# A nanobody against a YezG family immunity protein

A histidine projects from a helical stretch of the target, a YezG family immunity protein from Gimesia, and the starting nanobody gathers aromatic side chains around it. Strands and loops complete the site. Every structure and binding change here comes from computation, not experiment.

Target: MIEGIEQFYQEVADSIQDAIPEEWVTARMEGVFYRDSILYLGEYTRKADGVARSFTTNEQGRSAFKGIRELFGNAEQSLWGRAIFELNAEGKFDMKLDYDDCDEDGYAIYDEERESKEIEERHRRLTR

Starting nanobody: EVQLVESGGGLVQAGGSLRLSCVASGITTNLDDMAWYRQPPGNERDWVATILGDKIYYADSVKGRFTVSRDNAKNTLYLQMNSLEPEDTATYYCWDDLNNIWGQGTLVTVSS

The two are predicted to dock like this:
Amino acid sequence: MIEGIEQFYQEVADSIQDAIPEEWVTARMEGVFYRDSILYLGEYTRKADGVARSFTTNEQGRSAFKGIRELFGNAEQSLWGRAIFELNAEGKFDMKLDYDDCDEDGYAIYDEERESKEIEERHRRLTR
Amino acid sequence: EVQLVESGGGLVQAGGSLRLSCVASGITTNLDDMAWYRQPPGNERDWVATILGDKIYYADSVKGRFTVSRDNAKNTLYLQMNSLEPEDTATYYCWDDLNNIWGQGTLVTVSS
Repeated sequence: MIEGIEQFYQEVADSIQDAIPEEWVTARMEGVFYRDSILYLGEYTRKADGVARSFTTNEQGRSAFKGIRELFGNAEQSLWGRAIFELNAEGKFDMKLDYDDCDEDGYAIYDEERESKEIEERHRRLTR
Repeated sequence: EVQLVESGGGLVQAGGSLRLSCVASGITTNLDDMAWYRQPPGNERDWVATILGDKIYYADSVKGRFTVSRDNAKNTLYLQMNSLEPEDTATYYCWDDLNNIWGQGTLVTVSS
């Protein structure tokens, strides 16, 4: 456990709860760190029917998510270019780190084939 | 309030091309998180392509034949469809992810 990271985890979790406009069961926030930009994607399952919906990430969550990655860099650990923060309505979370397809500085390398598959899977969830 | 209107559909021979337009209207429309879907007759909607920020993604079935672009000054998302095949016959929809809003659709029919 990297020192100070628990505060950022809590801030991400709080931001997700604040950003979702209805009761939900599970949620996730994905971050992809390219050299010149960062992509953040929010998704949750509605409590009423289990249907997936997107949400707009807020500034607190984006800042905290970025802070987590900075802590990894400061701790001289391998940097990941992609991660998914998963949260349930009971407040339990997990963060899945992905080191694949990254350059030597830990930034995600754009891979159209991989990323198109991931976007297609997301859209299947969001539209049914 | 966001509203999406597709146009440009029609009848075209196999091998032909069409350009579809999706005009977004609304106070704060953002063309950064938009997608094209299609619904073949008697089938469910299939994902076609997505624009997400500065990146564009395509379904395998349309890669190399279809191109998405946007004109933010006109609040319009485009789908350029080349080398059309009869299997591309469908009603084409644009979709706003964050507002979960669909357009009415525009029919594309590709004849052999």

Numbering runs sequentially along each chain, not by an antibody scheme. Mutations are always in the binder, and each candidate is built on and compared with the running best.

## The CDR loops at the rim

Neither D32 in CDR1 nor N99 in CDR3 keeps steady contact with the target. Are D32->E and N99->P predicted to be harmful or helpful to the complex? Helpful, and both are carried forward. Neither new residue contacts the target, but binder D33 gains a salt bridge with target R122, binder Y37 a hydrogen bond to target T127, and binder L98 contact with target T56. Proline may stiffen CDR3, though the pair's effects cannot be separated.

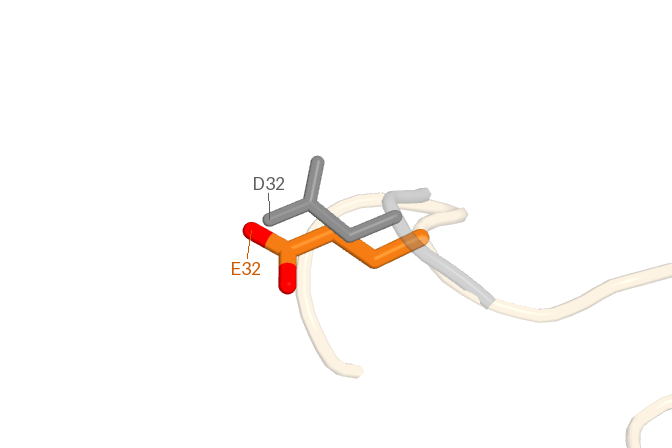
D32->E, with no target residue near enough to draw; close-ups show old side chains in gray, new ones in orange and target residues in blue. Only one of the repeated predictions is pictured each time, with dashes for its possible hydrogen bonds; the discussion ignores those that don't recur across predictions.

N30 has no steady partner, while K55 in CDR2 lies against target Y34 and Y110. Would you call N30->S with K55->R a gain or a loss for predicted binding? Seemingly a wash, so the running best stays. Arginine meets the same tyrosines, suggesting that either long, basic side chain fits.

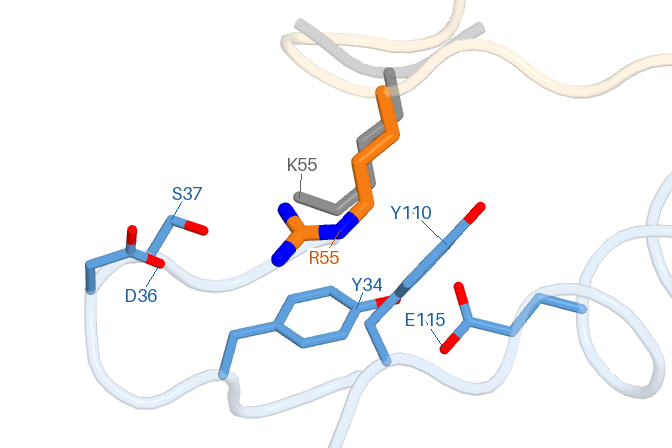
K55->R near target Y34, Y110 and E115.

## The helical face and its neighboring strands

A35 grazes target H123, and T50 hydrogen-bonds to it while touching target I119. Y57 rests against target Y110, E115, S116 and I119, hydrogen-bonding to E115. Are A35->N, T50->A and Y57->R predicted to strengthen or weaken binding? To weaken it greatly. No reliable bound arrangement emerges. Removing two hydrogen-bonding hydroxyls is a plausible cause.

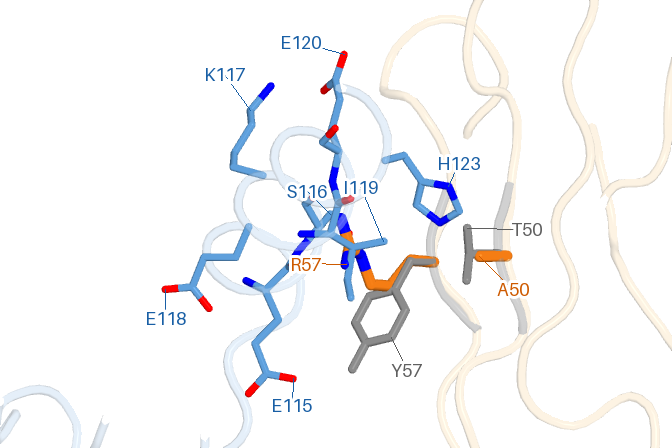
Y57->R and T50->A, overlaid on the earlier pose, near target E115, I119 and H123.

K55 and Y57 share target Y110 as a partner. After K55->R and Y57->I, is the binder expected to bind more or less avidly? Much less avidly. R55 gains a salt bridge with target E115, but I57 loses both the hydrogen bond to that glutamate and contact with Y110. Since K55->R was tolerated earlier, the missing tyrosine is the likelier cause.

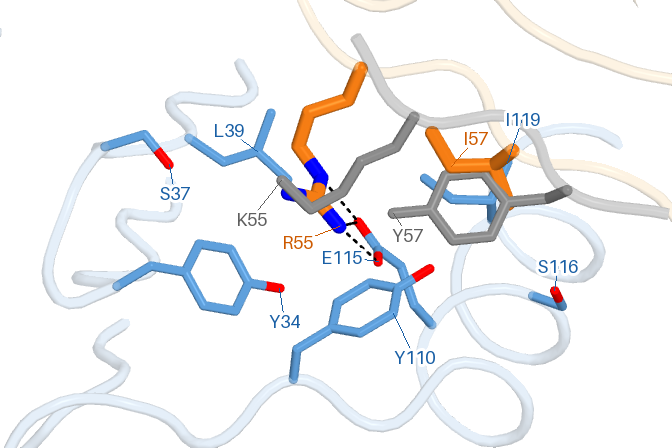
Y57->I and K55->R near target Y34, Y110, E115 and I119.

A35 and T50 both sit by target H123. After A35->Q and T50->N, how well is this binder predicted to bind? Far less well. Q35 still only brushes the histidine, N50 has no steady partner, and the salt bridge from binder D33 to target R122 disappears. The larger amides may fit poorly where threonine offers both a hydroxyl and a methyl group.

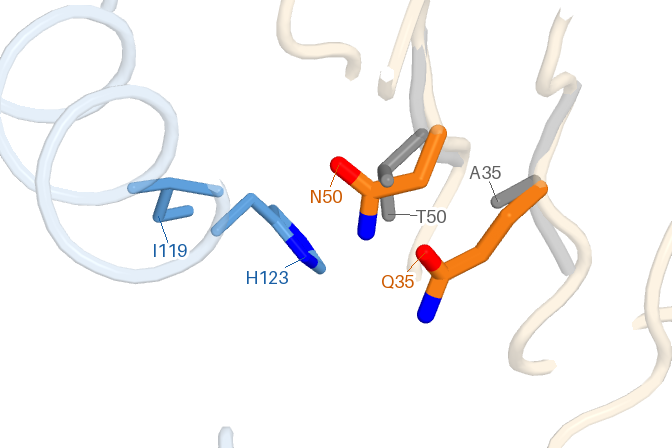
T50->N and A35->Q near target I119 and H123, with the old binder overlaid on the new pose.

K55 touches target Y34 and Y110, while D97 in CDR3 hydrogen-bonds to target S54 and pairs with target R122. Are K55->F and D97->E harmful or helpful to the modelled complex? Harmful. F55 trades Y110 for target L39. E97 keeps both polar links, but binder D33 loses R122 and binder Y37 loses target T127. The longer acid may displace its neighbors, though F55 could also be responsible.

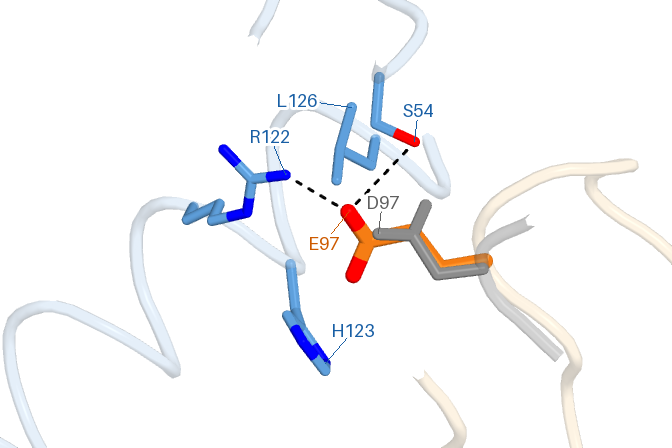
D97->E near target S54, R122 and L126.

Y57 hydrogen-bonds to target E115, and L98 lies along target S54, F55 and T56. In your view, is Y57->L with L98->G a predicted gain or loss? A large loss, with no dependable pose. Leucine cannot make the hydrogen bond, and glycine offers no side chain, so both patches probably suffer.

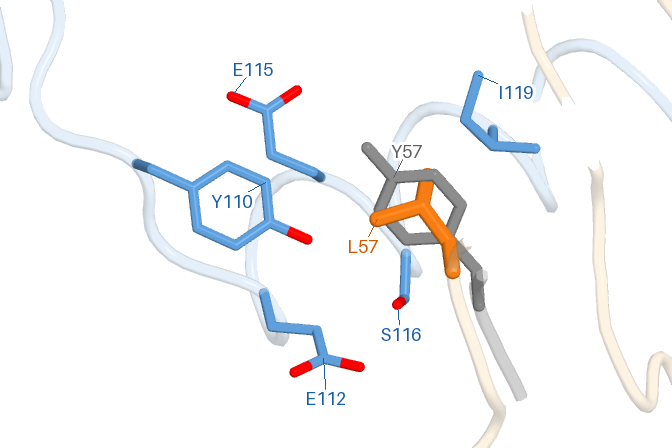
Y57->L near target Y110, E115 and I119.

L52 meets target L39 and L41, Y57 bonds to target E115, and D97 pairs with target R122. Is the candidate with L52->Y, Y57->H and D97->F predicted to strengthen or weaken binding? To weaken it sharply, leaving its placement uncertain. Crowding at the leucines, a shorter ring at 57 and a lost charge could each contribute.

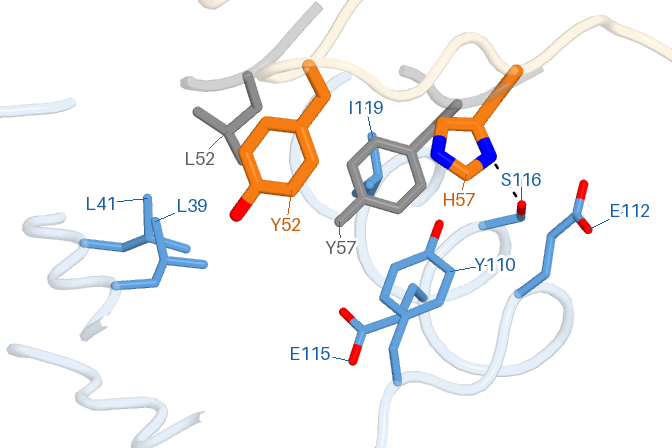
Y57->H and L52->Y near target L39, L41, Y110 and E115.

D33 forms a salt bridge with target R122, and Y57 bonds to target E115. After D33->N and Y57->R, is modelled binding more or less avid? Far less avid, again without a trustworthy pose. Asparagine gives up the charge, and arginine, though attracted to glutamate, may be a poor substitute for a flat ring.

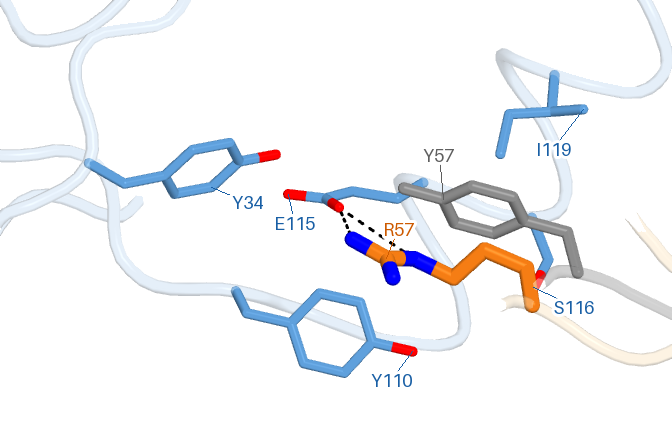
Y57->R near target Y110, E115 and I119.

Y57 spans target Y110 and the helix, while L98 covers target S54 through T56. After Y57->L and L98->A, how well should the binder bind? Far less well, by prediction. L57 still touches Y110 but makes no hydrogen bond to target E115, and A98 reaches only T56. Smaller nonpolar side chains seem insufficient here.

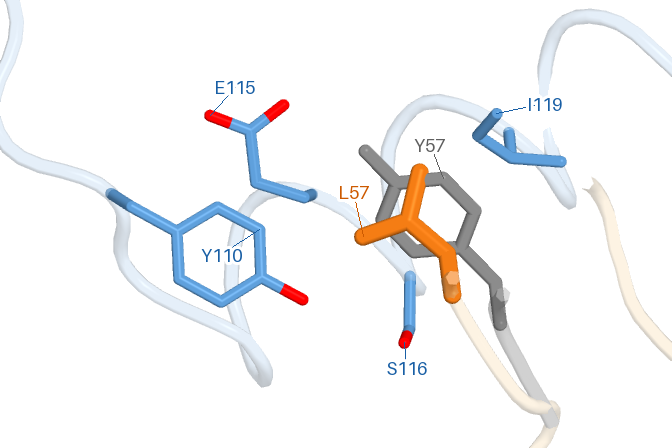
Y57->L near target Y110, E115, S116 and I119.

D33 pairs with target R122, while G53 in CDR2 has no steady contact. Are D33->E and G53->F computed to be harmful or helpful? Helpful, and both enter the running best. E33 keeps the salt bridge and adds a hydrogen bond to target H123, while F53 settles against target L39. Longer reach and added hydrophobic cover probably outweigh the contacts lost elsewhere.

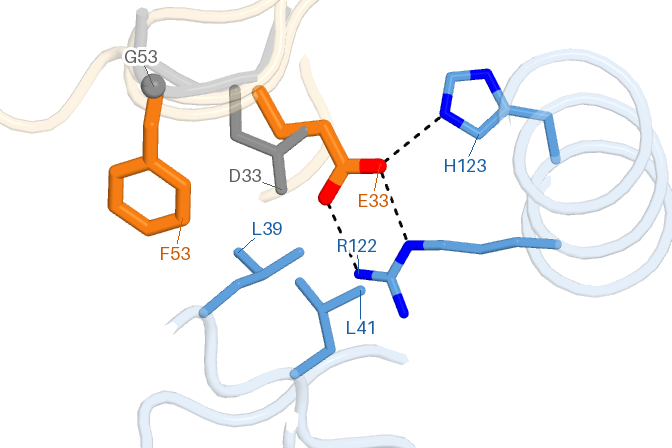
D33->E and G53->F near target L39, L41, R122 and H123.

## Around target Y110 and E115

T28 has no steady partner, I56 skims target Y110, and N100 touches target R53 and hydrogen-bonds to the backbone of target L126. Would you judge T28->K, I56->P and N100->T a predicted gain or loss? A gain, and all three are kept. K28 remains without a partner, and T100 retains only R53. The backbone of P56 hydrogen-bonds to Y110, and binder Y37 and W47 regain contact with target H123. Proline may steady CDR2, but its effect is not isolated.

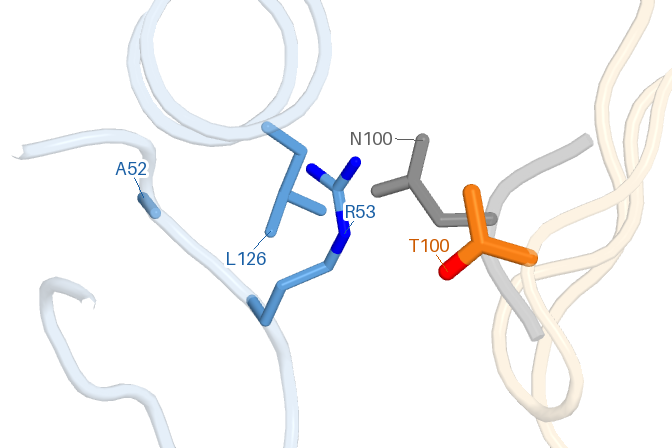
N100->T near target R53 and L126.

Y57 still bonds to target E115, and L98 now touches target S54. Are Y57->F and L98->F predicted to strengthen or weaken binding? To weaken it greatly. F57 keeps the ring contacts but loses the hydrogen bond. F98 shifts to target F55 and T56, and binder D97 loses its salt bridge with target R122. Either polar loss could matter.

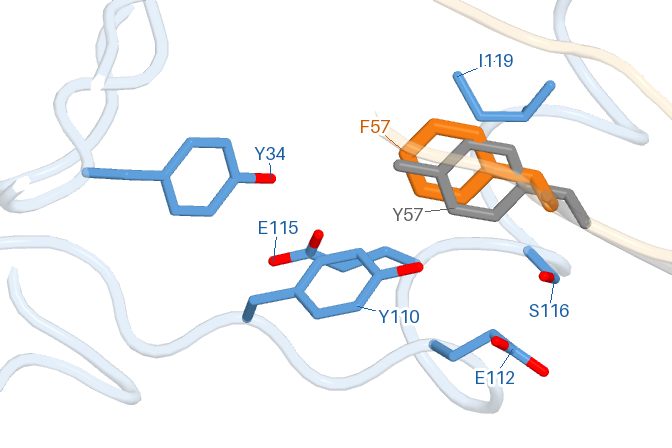
Y57->F near target Y110, E115, S116 and I119.

L31 has no steady contact, whereas Y57 engages target Y110 and E115. After L31->F and Y57->F, is binding expected to be more or less avid? Much less avid. F31 finds no partner, F57 loses Y110 and the hydrogen bond, and binder D60 loses a salt bridge with target K117. The hydroxyl may help hold the ring in place.

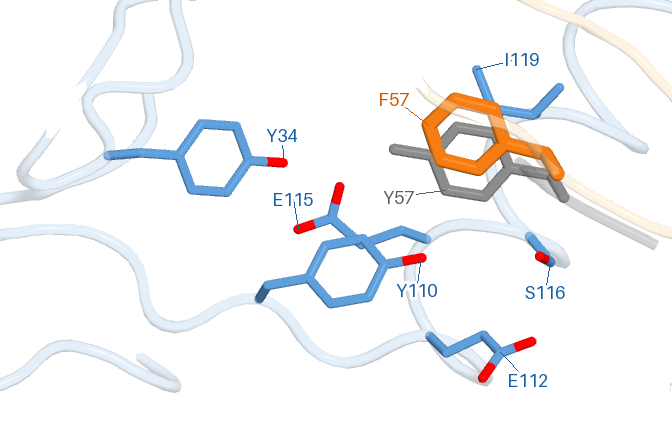
Y57->F beside target Y110, E115 and I119.

F53 touches target L39, P56 bonds through its backbone to target Y110, and Y58 rests on target E112 with a backbone hydrogen bond to target S116. After F53->Y, P56->A and Y58->Q, how well is the binder predicted to bind? Less well. Y53 and A56 preserve their contacts, but Q58 only grazes its partners, which suggests the loss lies there.

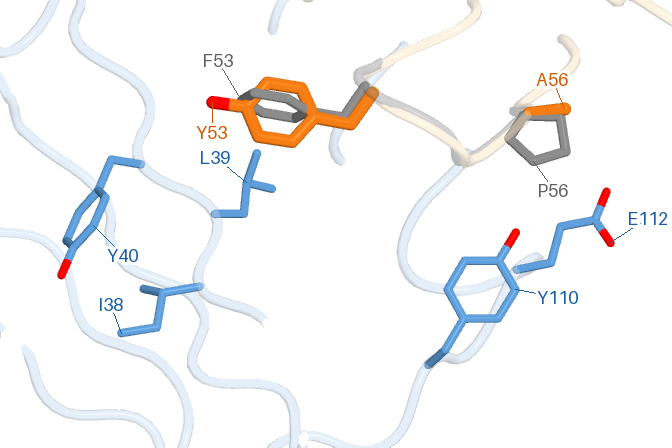
F53->Y and P56->A near target L39 and Y110.

N30 brushes target T56, and Y57 bonds to target E115. Are N30->T and Y57->F harmful or helpful in the model? Very harmful. T30 makes the same faint contact and F57 keeps its neighbors, but the hydrogen bond goes, as does contact between binder Y58 and target E112. Suspicion again falls on the missing hydroxyl.

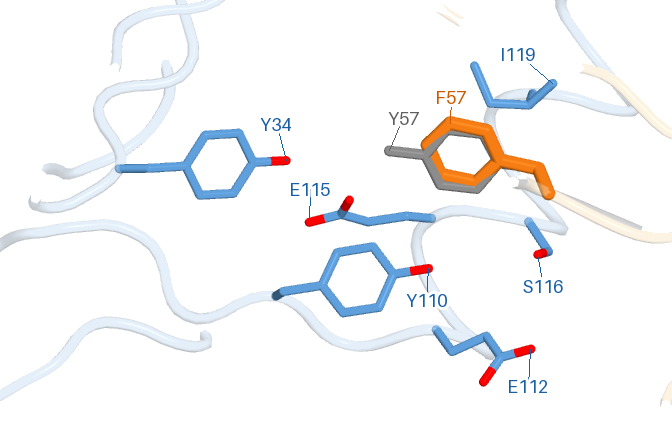
Y57->F near target Y110, E112 and E115.

F53 covers target L39, K55 meets target Y34 and Y110, and P56 bonds to Y110. Would you expect F53->G, K55->R and P56->T to be a gain or a loss? A predicted loss. R55 adds a salt bridge with target D36 and T56 keeps the backbone bond, but G53 lets go of L39. Losing that cover, or proline's rigidity, may outweigh the new charge pair.

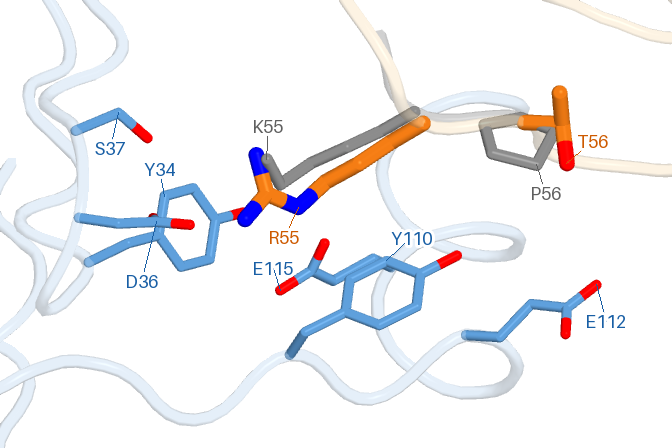
K55->R and P56->T near target Y34, D36 and Y110.

T29 has no steady partner, while Y57 bonds to target E115. Are T29->A and Y57->F predicted to strengthen or weaken binding? To weaken it. A29 contacts nothing steadily, and F57 loses only the hydrogen bond, again implicating the hydroxyl. The contacts do not explain why this loss is milder than in the other Y57->F candidates.

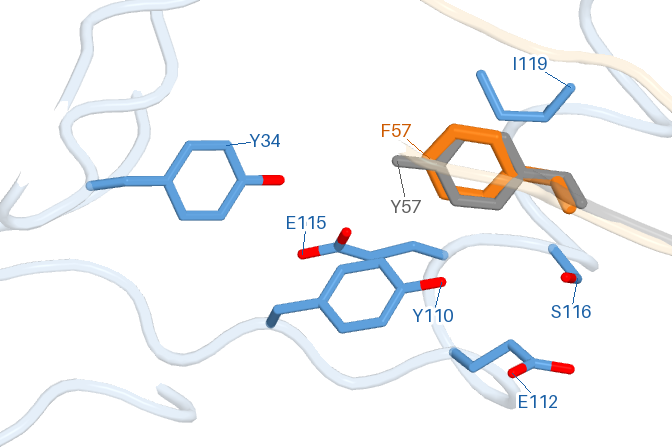
Y57->F beside target Y110, E115, S116 and I119.

## The whole interface

The overall best combines T28->K, D32->E, D33->E, G53->F, I56->P, N99->P and N100->T. It is predicted to bind far better than the start, with a confidently modelled interface.

Final nanobody: EVQLVESGGGLVQAGGSLRLSCVASGIKTNLEEMAWYRQPPGNERDWVATILFDKPYYADSVKGRFTVSRDNAKNTLYLQMNSLEPEDTATYYCWDDLPTIWGQGTLVTVSS

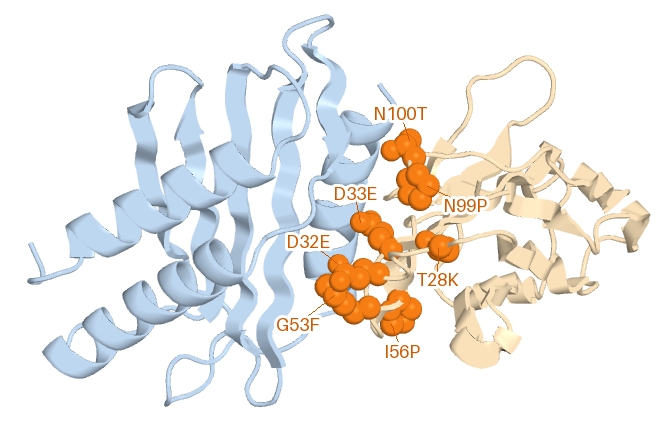
The final complex, with the target pale blue, the binder pale orange and side chains that differ from the start as orange spheres.

The predictions favor tyrosine at binder position 57, its ring against target Y110 and I119 and its hydroxyl bonded to target E115. Every candidate replacing it fares worse, although each carries other mutations too.

Around target H123, they favor a small A35 and hydrogen bonds from binder E33, Y37 and T50. Binder W47, W95 and W102 supply aromatic cover along the helix, though they were never varied. Acids at binder 33 and 97 complement target R122, preferably glutamate and aspartate respectively.

Target L39 and L41 appear to suit hydrophobic partners, supplied by binder L52 and F53. The favored design also keeps a long basic side chain at 55, prolines at 56 and 99, tyrosine at 58 and leucine at 98. The predictions argue against removing the hydroxyl at 57, placing amides at 35 and 50 together, or trading ring contacts for a new salt bridge.